Interviewer: What is the starting design, and how does it sit on its target?

The target is ATP phosphoribosyltransferase from a Deltaproteobacteria bacterium: MTRPIILAMPKGRILQEGAAVFARAGYDLSPVLGDSRKLVLECGPVRVLVLRSSDIATYVAHGAADAGIAGSDVLDEEGRDLFEPLDLGIGRCRMIVAERADARIDDRAQAHLRVATKYPRTTRAYLQRKGITAEVIKLSGAIELGPLTGLCDRIVDITQTGETLRQNGLIEIDTITEVSTRLVVNPARLKLDGERLGGMIEALERAVADKPV

The binder is a 68-residue minibinder: PLTAKEMLEYLENGLDFEYFLVDFVEYFLENSEEIEEFADKHNYEIVDFEDEEEERKFYVEFFKEKLQ

The two are predicted to dock like this:
């Protein structure tokens, strides 16, 4: 029997939304939607690996998975050499800069600006484009606490509605980029198994075009 | 393909998962039920490991028990 396509997917809402997109493309991934704690799910021609979001690009880049779905925020930050043929249009949010609403900062007056983020590479590139000199502080979580505790002056983080920022007394001052879930494919596997992976890409392209999420 | 003994050796010597990831995934795919049963027995959620040290400790324990 032909080896199944190994597809890496993150647990949670994106798993559910991704399964719906794949279903419209003709790939029934319904086994991933159960209450099982299983991490490997057989879905006919596709075998799904359920991973942490942060591991997907690594698994695809090394060929441990043939393809995966991941947020463009993580993909752009990691900068791995992956083929991103398609925006799935799910998991939409934005990457923004925020500061305290009650301590607004004039960039020209601030001698030492500190920006906390879990996206240091993306943040440094943004600051360079804007001509802003700042210290970038990498945090793994609870980014919105940085300004409140005096760790930093601004944050770079993703947000969907902005509610968590407002609840913490923060205001958005700029949008760096729009974020959505992308299909990523191992370039070497695409060369070796281009018929099946190419077919999957084309089917997903049609599914996204017919019913934009 | 790596044996359970070779997997344990790599993990105990501190080799980053990234350097043997393909072999690890192949082992996992062939043995996922056994690994998942071990995780359930010891109240672990594999996707919920907080850091790489916790994840490494889990797999070291798994392979040690398997090799007894």

Designer: The structures and binding effects here are predictions from modelled interfaces, not measurements. The binder's second helix lays Glu18, Leu21 and Val25 against the target's Thr58, Tyr59, His62 and Ala64 patch, while Phe28 and Leu29 meet target Val40. The following loop runs past target Lys11, Leu39 and Arg52. Binder Asp40 and Glu45 form salt bridges with target Arg37, and binder Glu55 forms one with Arg52.

Interviewer: Each variant builds on the parent, the best design so far. What happens with the binder substitutions Glu18 to Tyr, Ile46 to Val and Val47 to Lys?

Designer: Predicted affinity falls, and the model cannot place the variant reliably. In the parent, Glu18 hydrogen-bonds to target His62 and pairs with Arg80, while Ile46 and Val47 touch target Leu39. A lysine at 47 might be repelled by target Lys11, but any of these substitutions could be responsible.

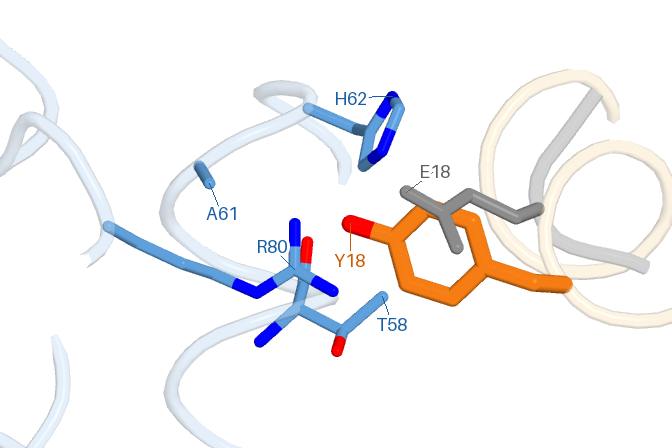
Glu18 to Tyr, overlaid on the parent's pose near target Thr58, His62 and Arg80, with the old side chain gray, the new one orange and target residues blue. Only one of the repeated predictions is pictured each time, with dashes for its possible hydrogen bonds; the text follows the consensus of the predictions, so the two can differ.

Interviewer: And Phe49 to Asp?

Designer: The calculation disfavors it and finds no dependable placement. Binder Phe49 hydrogen-bonds to target Arg52 through its backbone, which aspartate could also do. Perhaps a hydrophobic side chain helps hold the loop in shape.

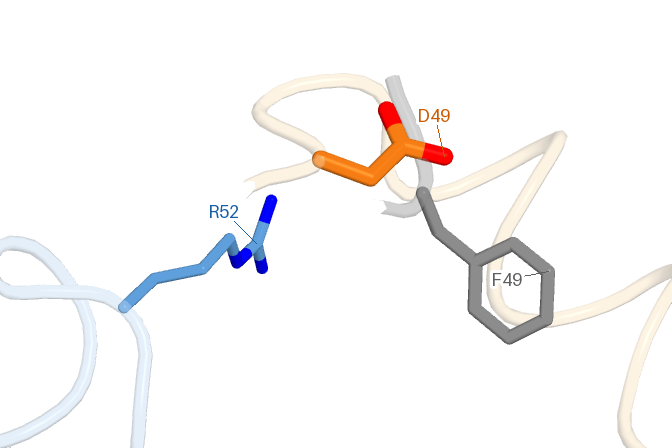
Phe49 to Asp, with target Arg52.

Interviewer: What about Glu18 to Thr with Leu29 to Met?

Designer: This variant is expected to be a stronger binder, and it becomes the parent. Thr18 still touches target His62 but gives up the hydrogen bond and the Arg80 salt bridge. Where Leu29 reaches only target Val40, the longer, flexible methionine also reaches target Ile6, Arg47 and Leu49. That wider coverage plausibly helps, though the substitutions are not tested separately.

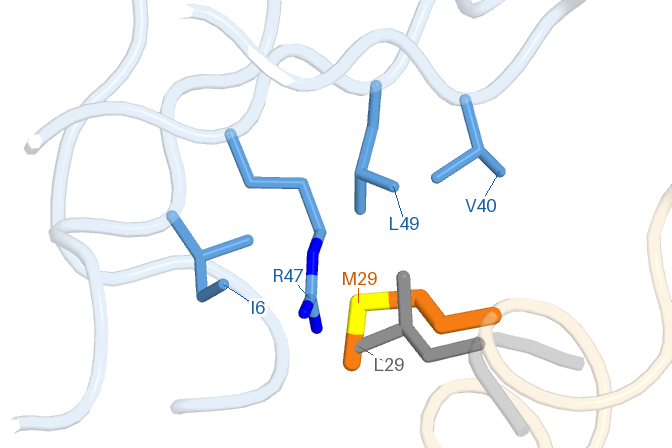
Leu29 to Met, with target Ile6, Val40, Arg47 and Leu49.

Interviewer: How does Tyr44 to Lys fare?

Designer: Predicted affinity rises, so Lys44 is carried forward. Neither side chain makes a lasting contact with the target from this loop position, and the contacts leave the gain unexplained.

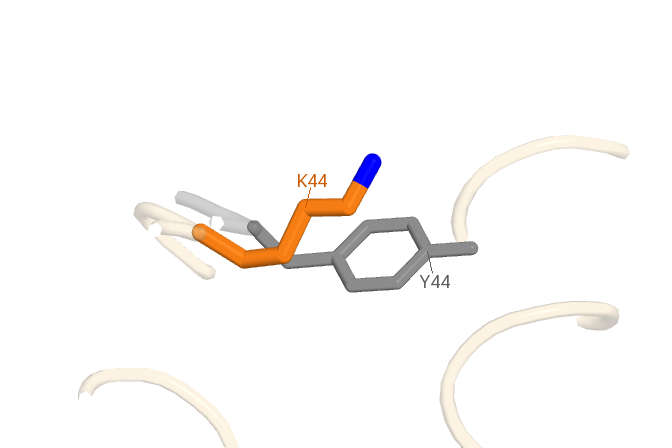
Tyr44 to Lys, with no target residue close enough to draw.

Interviewer: What does Glu55 to Leu do?

Designer: It makes this parent much less likely to bind, by the model. Leucine rests against target Arg52 but cannot keep the glutamate's salt bridge. Some contacts appear elsewhere, while binder Leu21 loses target Thr58, His62 and Ala64. The charge pair may be helping to keep the whole binder seated.

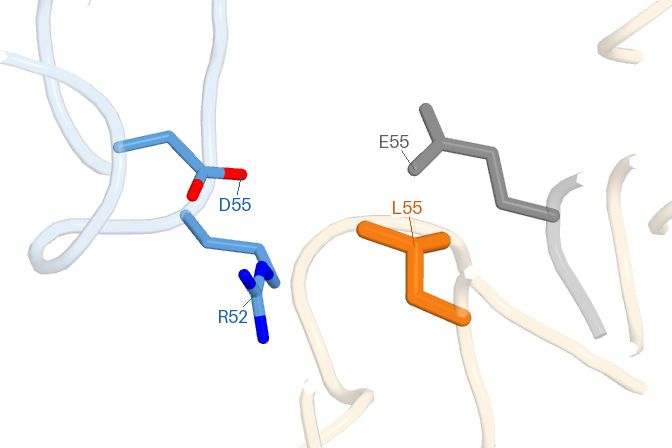
Glu55 to Leu, with target Arg52 and Asp55.

Interviewer: And Glu45 to Asp?

Designer: A weaker binder is expected. The charge stays, but the side chain is one carbon shorter, and its salt bridge moves from target Arg37 to Lys11. The shorter reach may give a poorer geometry.

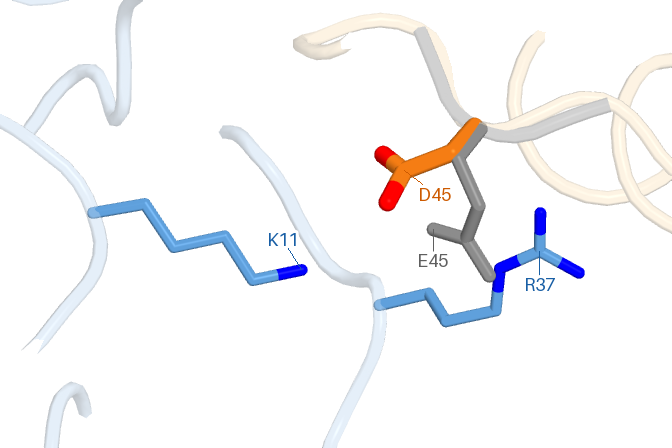
Glu45 to Asp, with target Lys11 and Arg37.

Interviewer: What comes of Asp40 to Tyr, Glu45 to Gln and Phe49 to Tyr?

Designer: Predicted affinity falls sharply, with no trustworthy arrangement of the complex. Both binder acids that pair with target Arg37 become neutral, which is a plausible cause. The hydroxyl added at binder position 49 could also contribute.

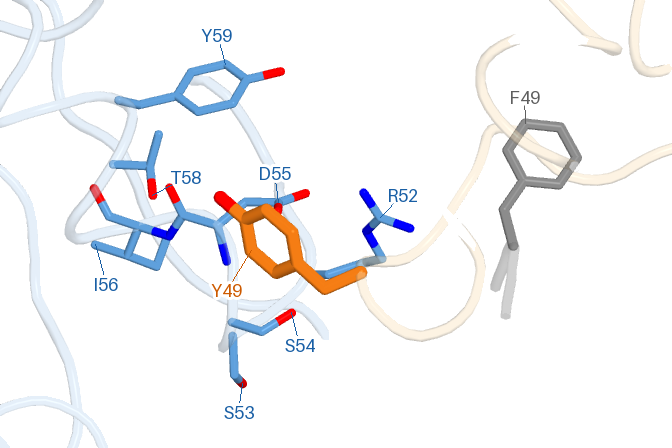
Phe49 to Tyr, overlaid on the parent's pose near target Arg52, Asp55 and Tyr59.

Interviewer: Take Phe24 to Tyr, Val25 to Phe and Glu45 to Ile.

Designer: The calculation strongly disfavors them, and the binder's position becomes uncertain. In the parent, Phe24 only grazes target Tyr59, while Val25 sits against Tyr59 and Ala64, where a phenyl ring may not fit. Isoleucine also removes the charge that pairs with target Arg37. The effects cannot be separated.

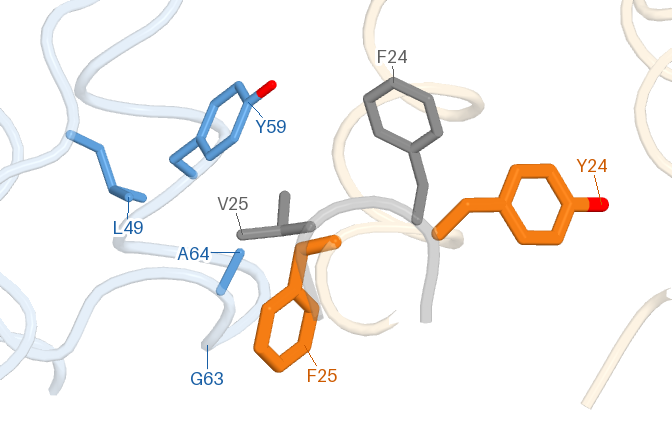
Val25 to Phe and Phe24 to Tyr, with target Leu49, Tyr59, Gly63 and Ala64.

Interviewer: What about Asp48 to Glu, Phe49 to Ile and Glu52 to Asp?

Designer: The variant is more likely to bind, by the model, and all three are kept. Binder Asp52 forms a salt bridge with target Arg52 that Glu52 does not, and binder Val47 now touches that arginine too. Ile49 stays hydrophobic and preserves the backbone hydrogen bond, while Glu48 gives up a marginal contact with target Lys11. The new charge pair is an appealing explanation, but the credit belongs to the set.

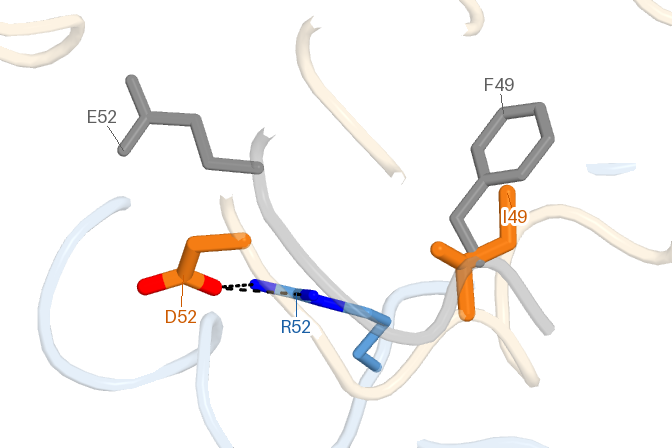
Phe49 to Ile and Glu52 to Asp, with target Arg52.

Interviewer: How do Glu45 to Asp and Glu55 to Pro fare together?

Designer: Predicted affinity drops. In this parent Glu45 already pairs with target Lys11, and aspartate keeps that pairing. Pro55 touches target Arg52 without a salt bridge, and proline may disturb the binder's third helix. Asp45 is also disfavored alone in an earlier parent, so proline need not be the whole cause.

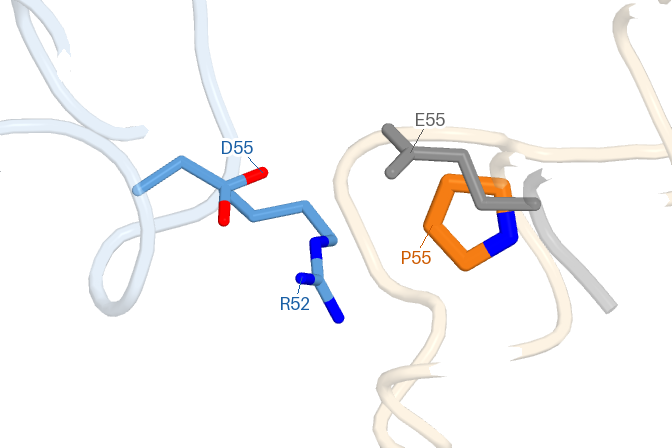
Glu55 to Pro, with target Arg52 and Asp55.

Interviewer: And Phe24 to Ile, Ser32 to Val and Glu37 to Tyr?

Designer: That is expected to be a much weaker binder. Ile24 no longer brushes target Tyr59, Val32 touches target Val40 as serine does, and binder position 37 stays out of steady contact. The binder shifts, with Thr18 leaving target His62 and Leu21 leaving Tyr59 and Ala64. These substitutions may alter how the helix is supported, loosening its near end.

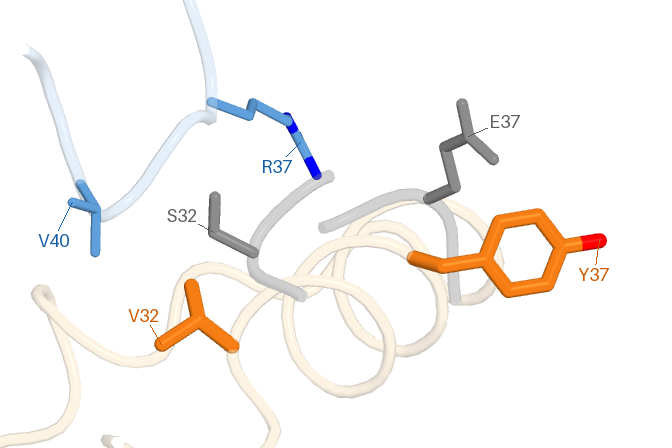
Ser32 to Val and Glu37 to Tyr, with target Arg37 and Val40.

Interviewer: What happens with Leu21 to Ser and Val47 to Glu?

Designer: The variant is far less likely to bind, by the model, which settles on no clear orientation. Leu21 spans target Thr58, Tyr59, His62 and Ala64, and Val47 nestles among target Lys11, Val50, Leu51 and Arg52. Serine is too small to cover the same surface, and glutamate would probably be costly to bury, despite the positive charges nearby.

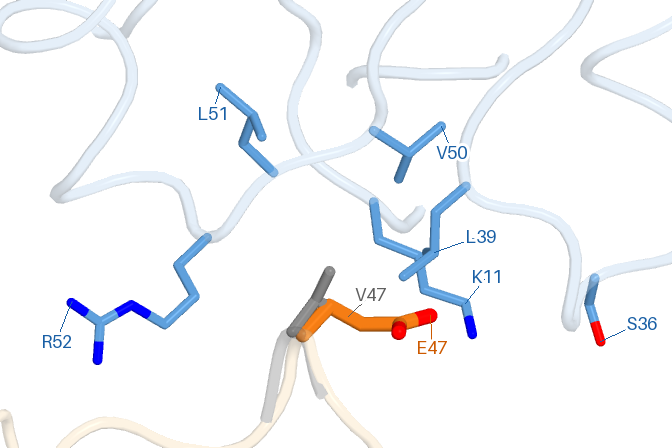
Val47 to Glu, overlaid on the parent's pose near target Lys11, Val50, Leu51 and Arg52.

Interviewer: And Val47 to Ala alone?

Designer: Predicted affinity falls steeply. Alanine still touches target Lys11 and Leu51 but loses Val50 and Arg52. With no charge introduced, this suggests that the site needs valine's branched bulk to fill it.

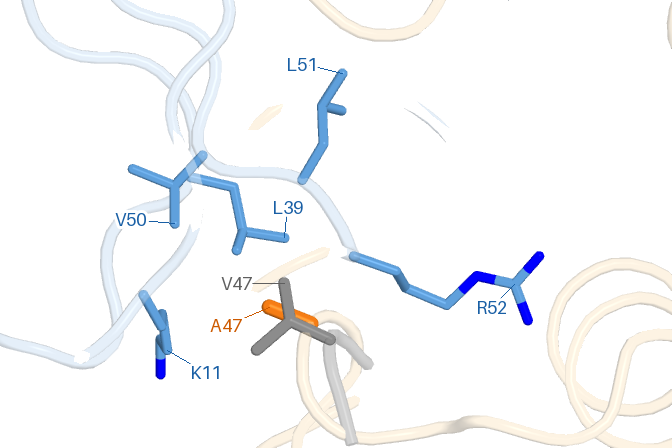
Val47 to Ala, with target Lys11, Val50, Leu51 and Arg52.

Interviewer: What does Glu55 to Leu do in the current parent?

Designer: Here the calculation favors it, and it is carried forward. Leucine again trades a salt bridge for nonpolar contact with target Arg52, but it also removes a negative charge close to target Asp55, and binder Glu50 gains a backbone hydrogen bond to Arg52. The reversal probably reflects binder Asp52, which now gives the arginine another acidic partner. The same substitution can go either way depending on its neighbours.

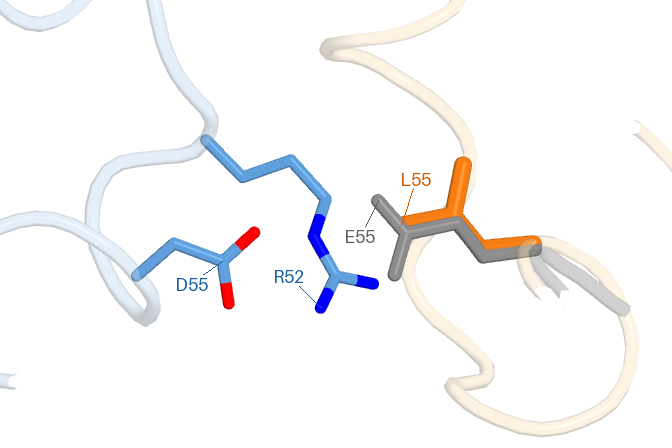
Glu55 to Leu, with target Arg52 and Asp55.

Interviewer: And Leu55 to Met?

Designer: Predicted affinity is about the same, so leucine stays. Methionine also lies against target Arg52, although that arginine loses its contact with binder Val47 and its hydrogen bond to Glu50's backbone. Either hydrophobic side chain seems to serve here.

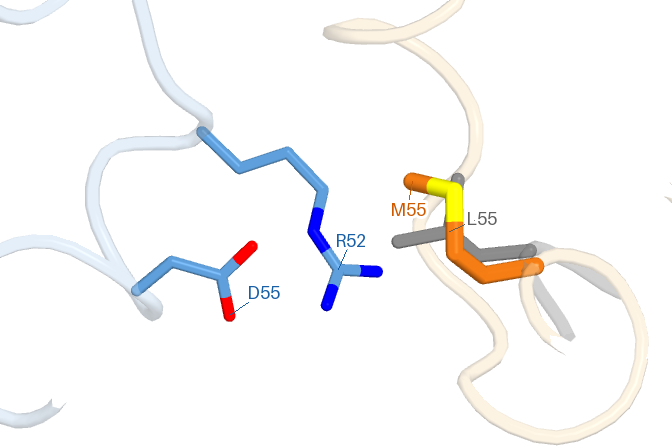
Leu55 to Met, with target Arg52 and Asp55.

Interviewer: What about Glu50 to Trp?

Designer: It is heavily disfavored by the calculation, and no convincing complex emerges. Glu50's hydrogen bond to target Arg52 uses the backbone, so the contact alone does not explain this. The large indole may crowd the site or reshape the loop.

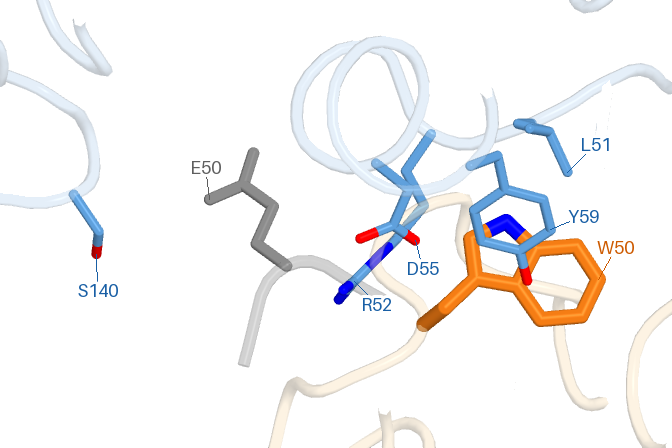
Glu50 to Trp, overlaid on the parent's pose near target Leu51, Arg52, Asp55, Tyr59 and Ser140.

Interviewer: How does Phe24 to Leu fare?

Designer: The variant is expected to bind more weakly. The light touch on target Tyr59 disappears, binder Thr18 loses His62, and Leu21 loses Thr58 and Ala64. New contacts from binder Leu21 to Tyr59 and Val22 to His62 evidently do not compensate. Phe24 may help position the helix, which would also fit the shift in the variant carrying Ile24.

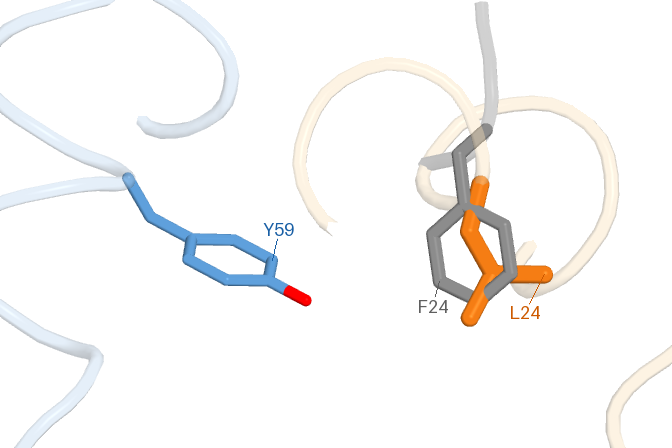
Phe24 to Leu, with target Tyr59.

Interviewer: Which design comes out best overall?

Designer: The one carrying Glu18 to Thr, Leu29 to Met, Tyr44 to Lys, Asp48 to Glu, Phe49 to Ile, Glu52 to Asp and Glu55 to Leu. It is expected to be a much stronger binder than the start, and the model is confident of its interface.

Its sequence is: PLTAKEMLEYLENGLDFTYFLVDFVEYFMENSEEIEEFADKHNKEIVEIEDDEELRKFYVEFFKEKLQ

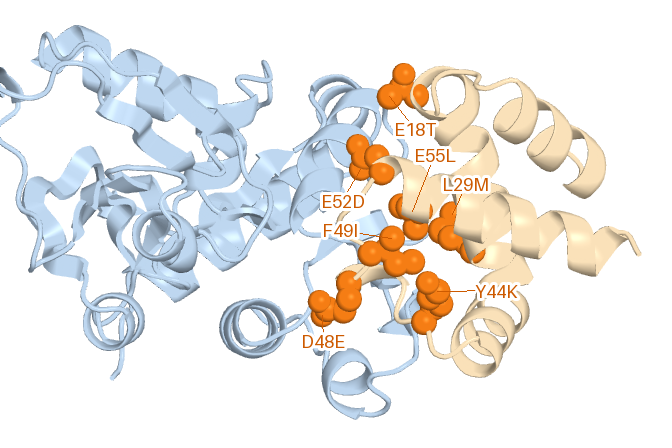
The whole final complex, with the target pale blue, the binder pale orange and side chains that differ from the start as orange spheres.

Interviewer: So what does this target want from a binder?

Designer: The predictions favor a helix with a hydrophobic face. Leu21 and a compact Val25 cover the target's Tyr59 and Ala64 patch, with Phe24 apparently supporting them, while Phe28 and a long Met29 cover the surface around target Val40. In the loop, they favor valine at 47 and a hydrophobic residue at 49, with the backbone of 49 and 50 hydrogen-bonding to target Arg52.

Around that core, they favor acids facing the target's basic residues: binder Asp40 for Arg37, glutamate rather than aspartate at 45 for Lys11, and Asp52 for Arg52. With that last pair in place, leucine or methionine suits binder position 55.

They argue against shrinking Val47, putting aspartate at 49 or tryptophan at 50, replacing Phe24 with leucine, and leaving target Arg52 without an acidic partner. A polar residue at 21, a bulky one at 25, a charge at 47 and neutral residues at 40 and 45 also look risky, though that evidence comes only from combined substitutions.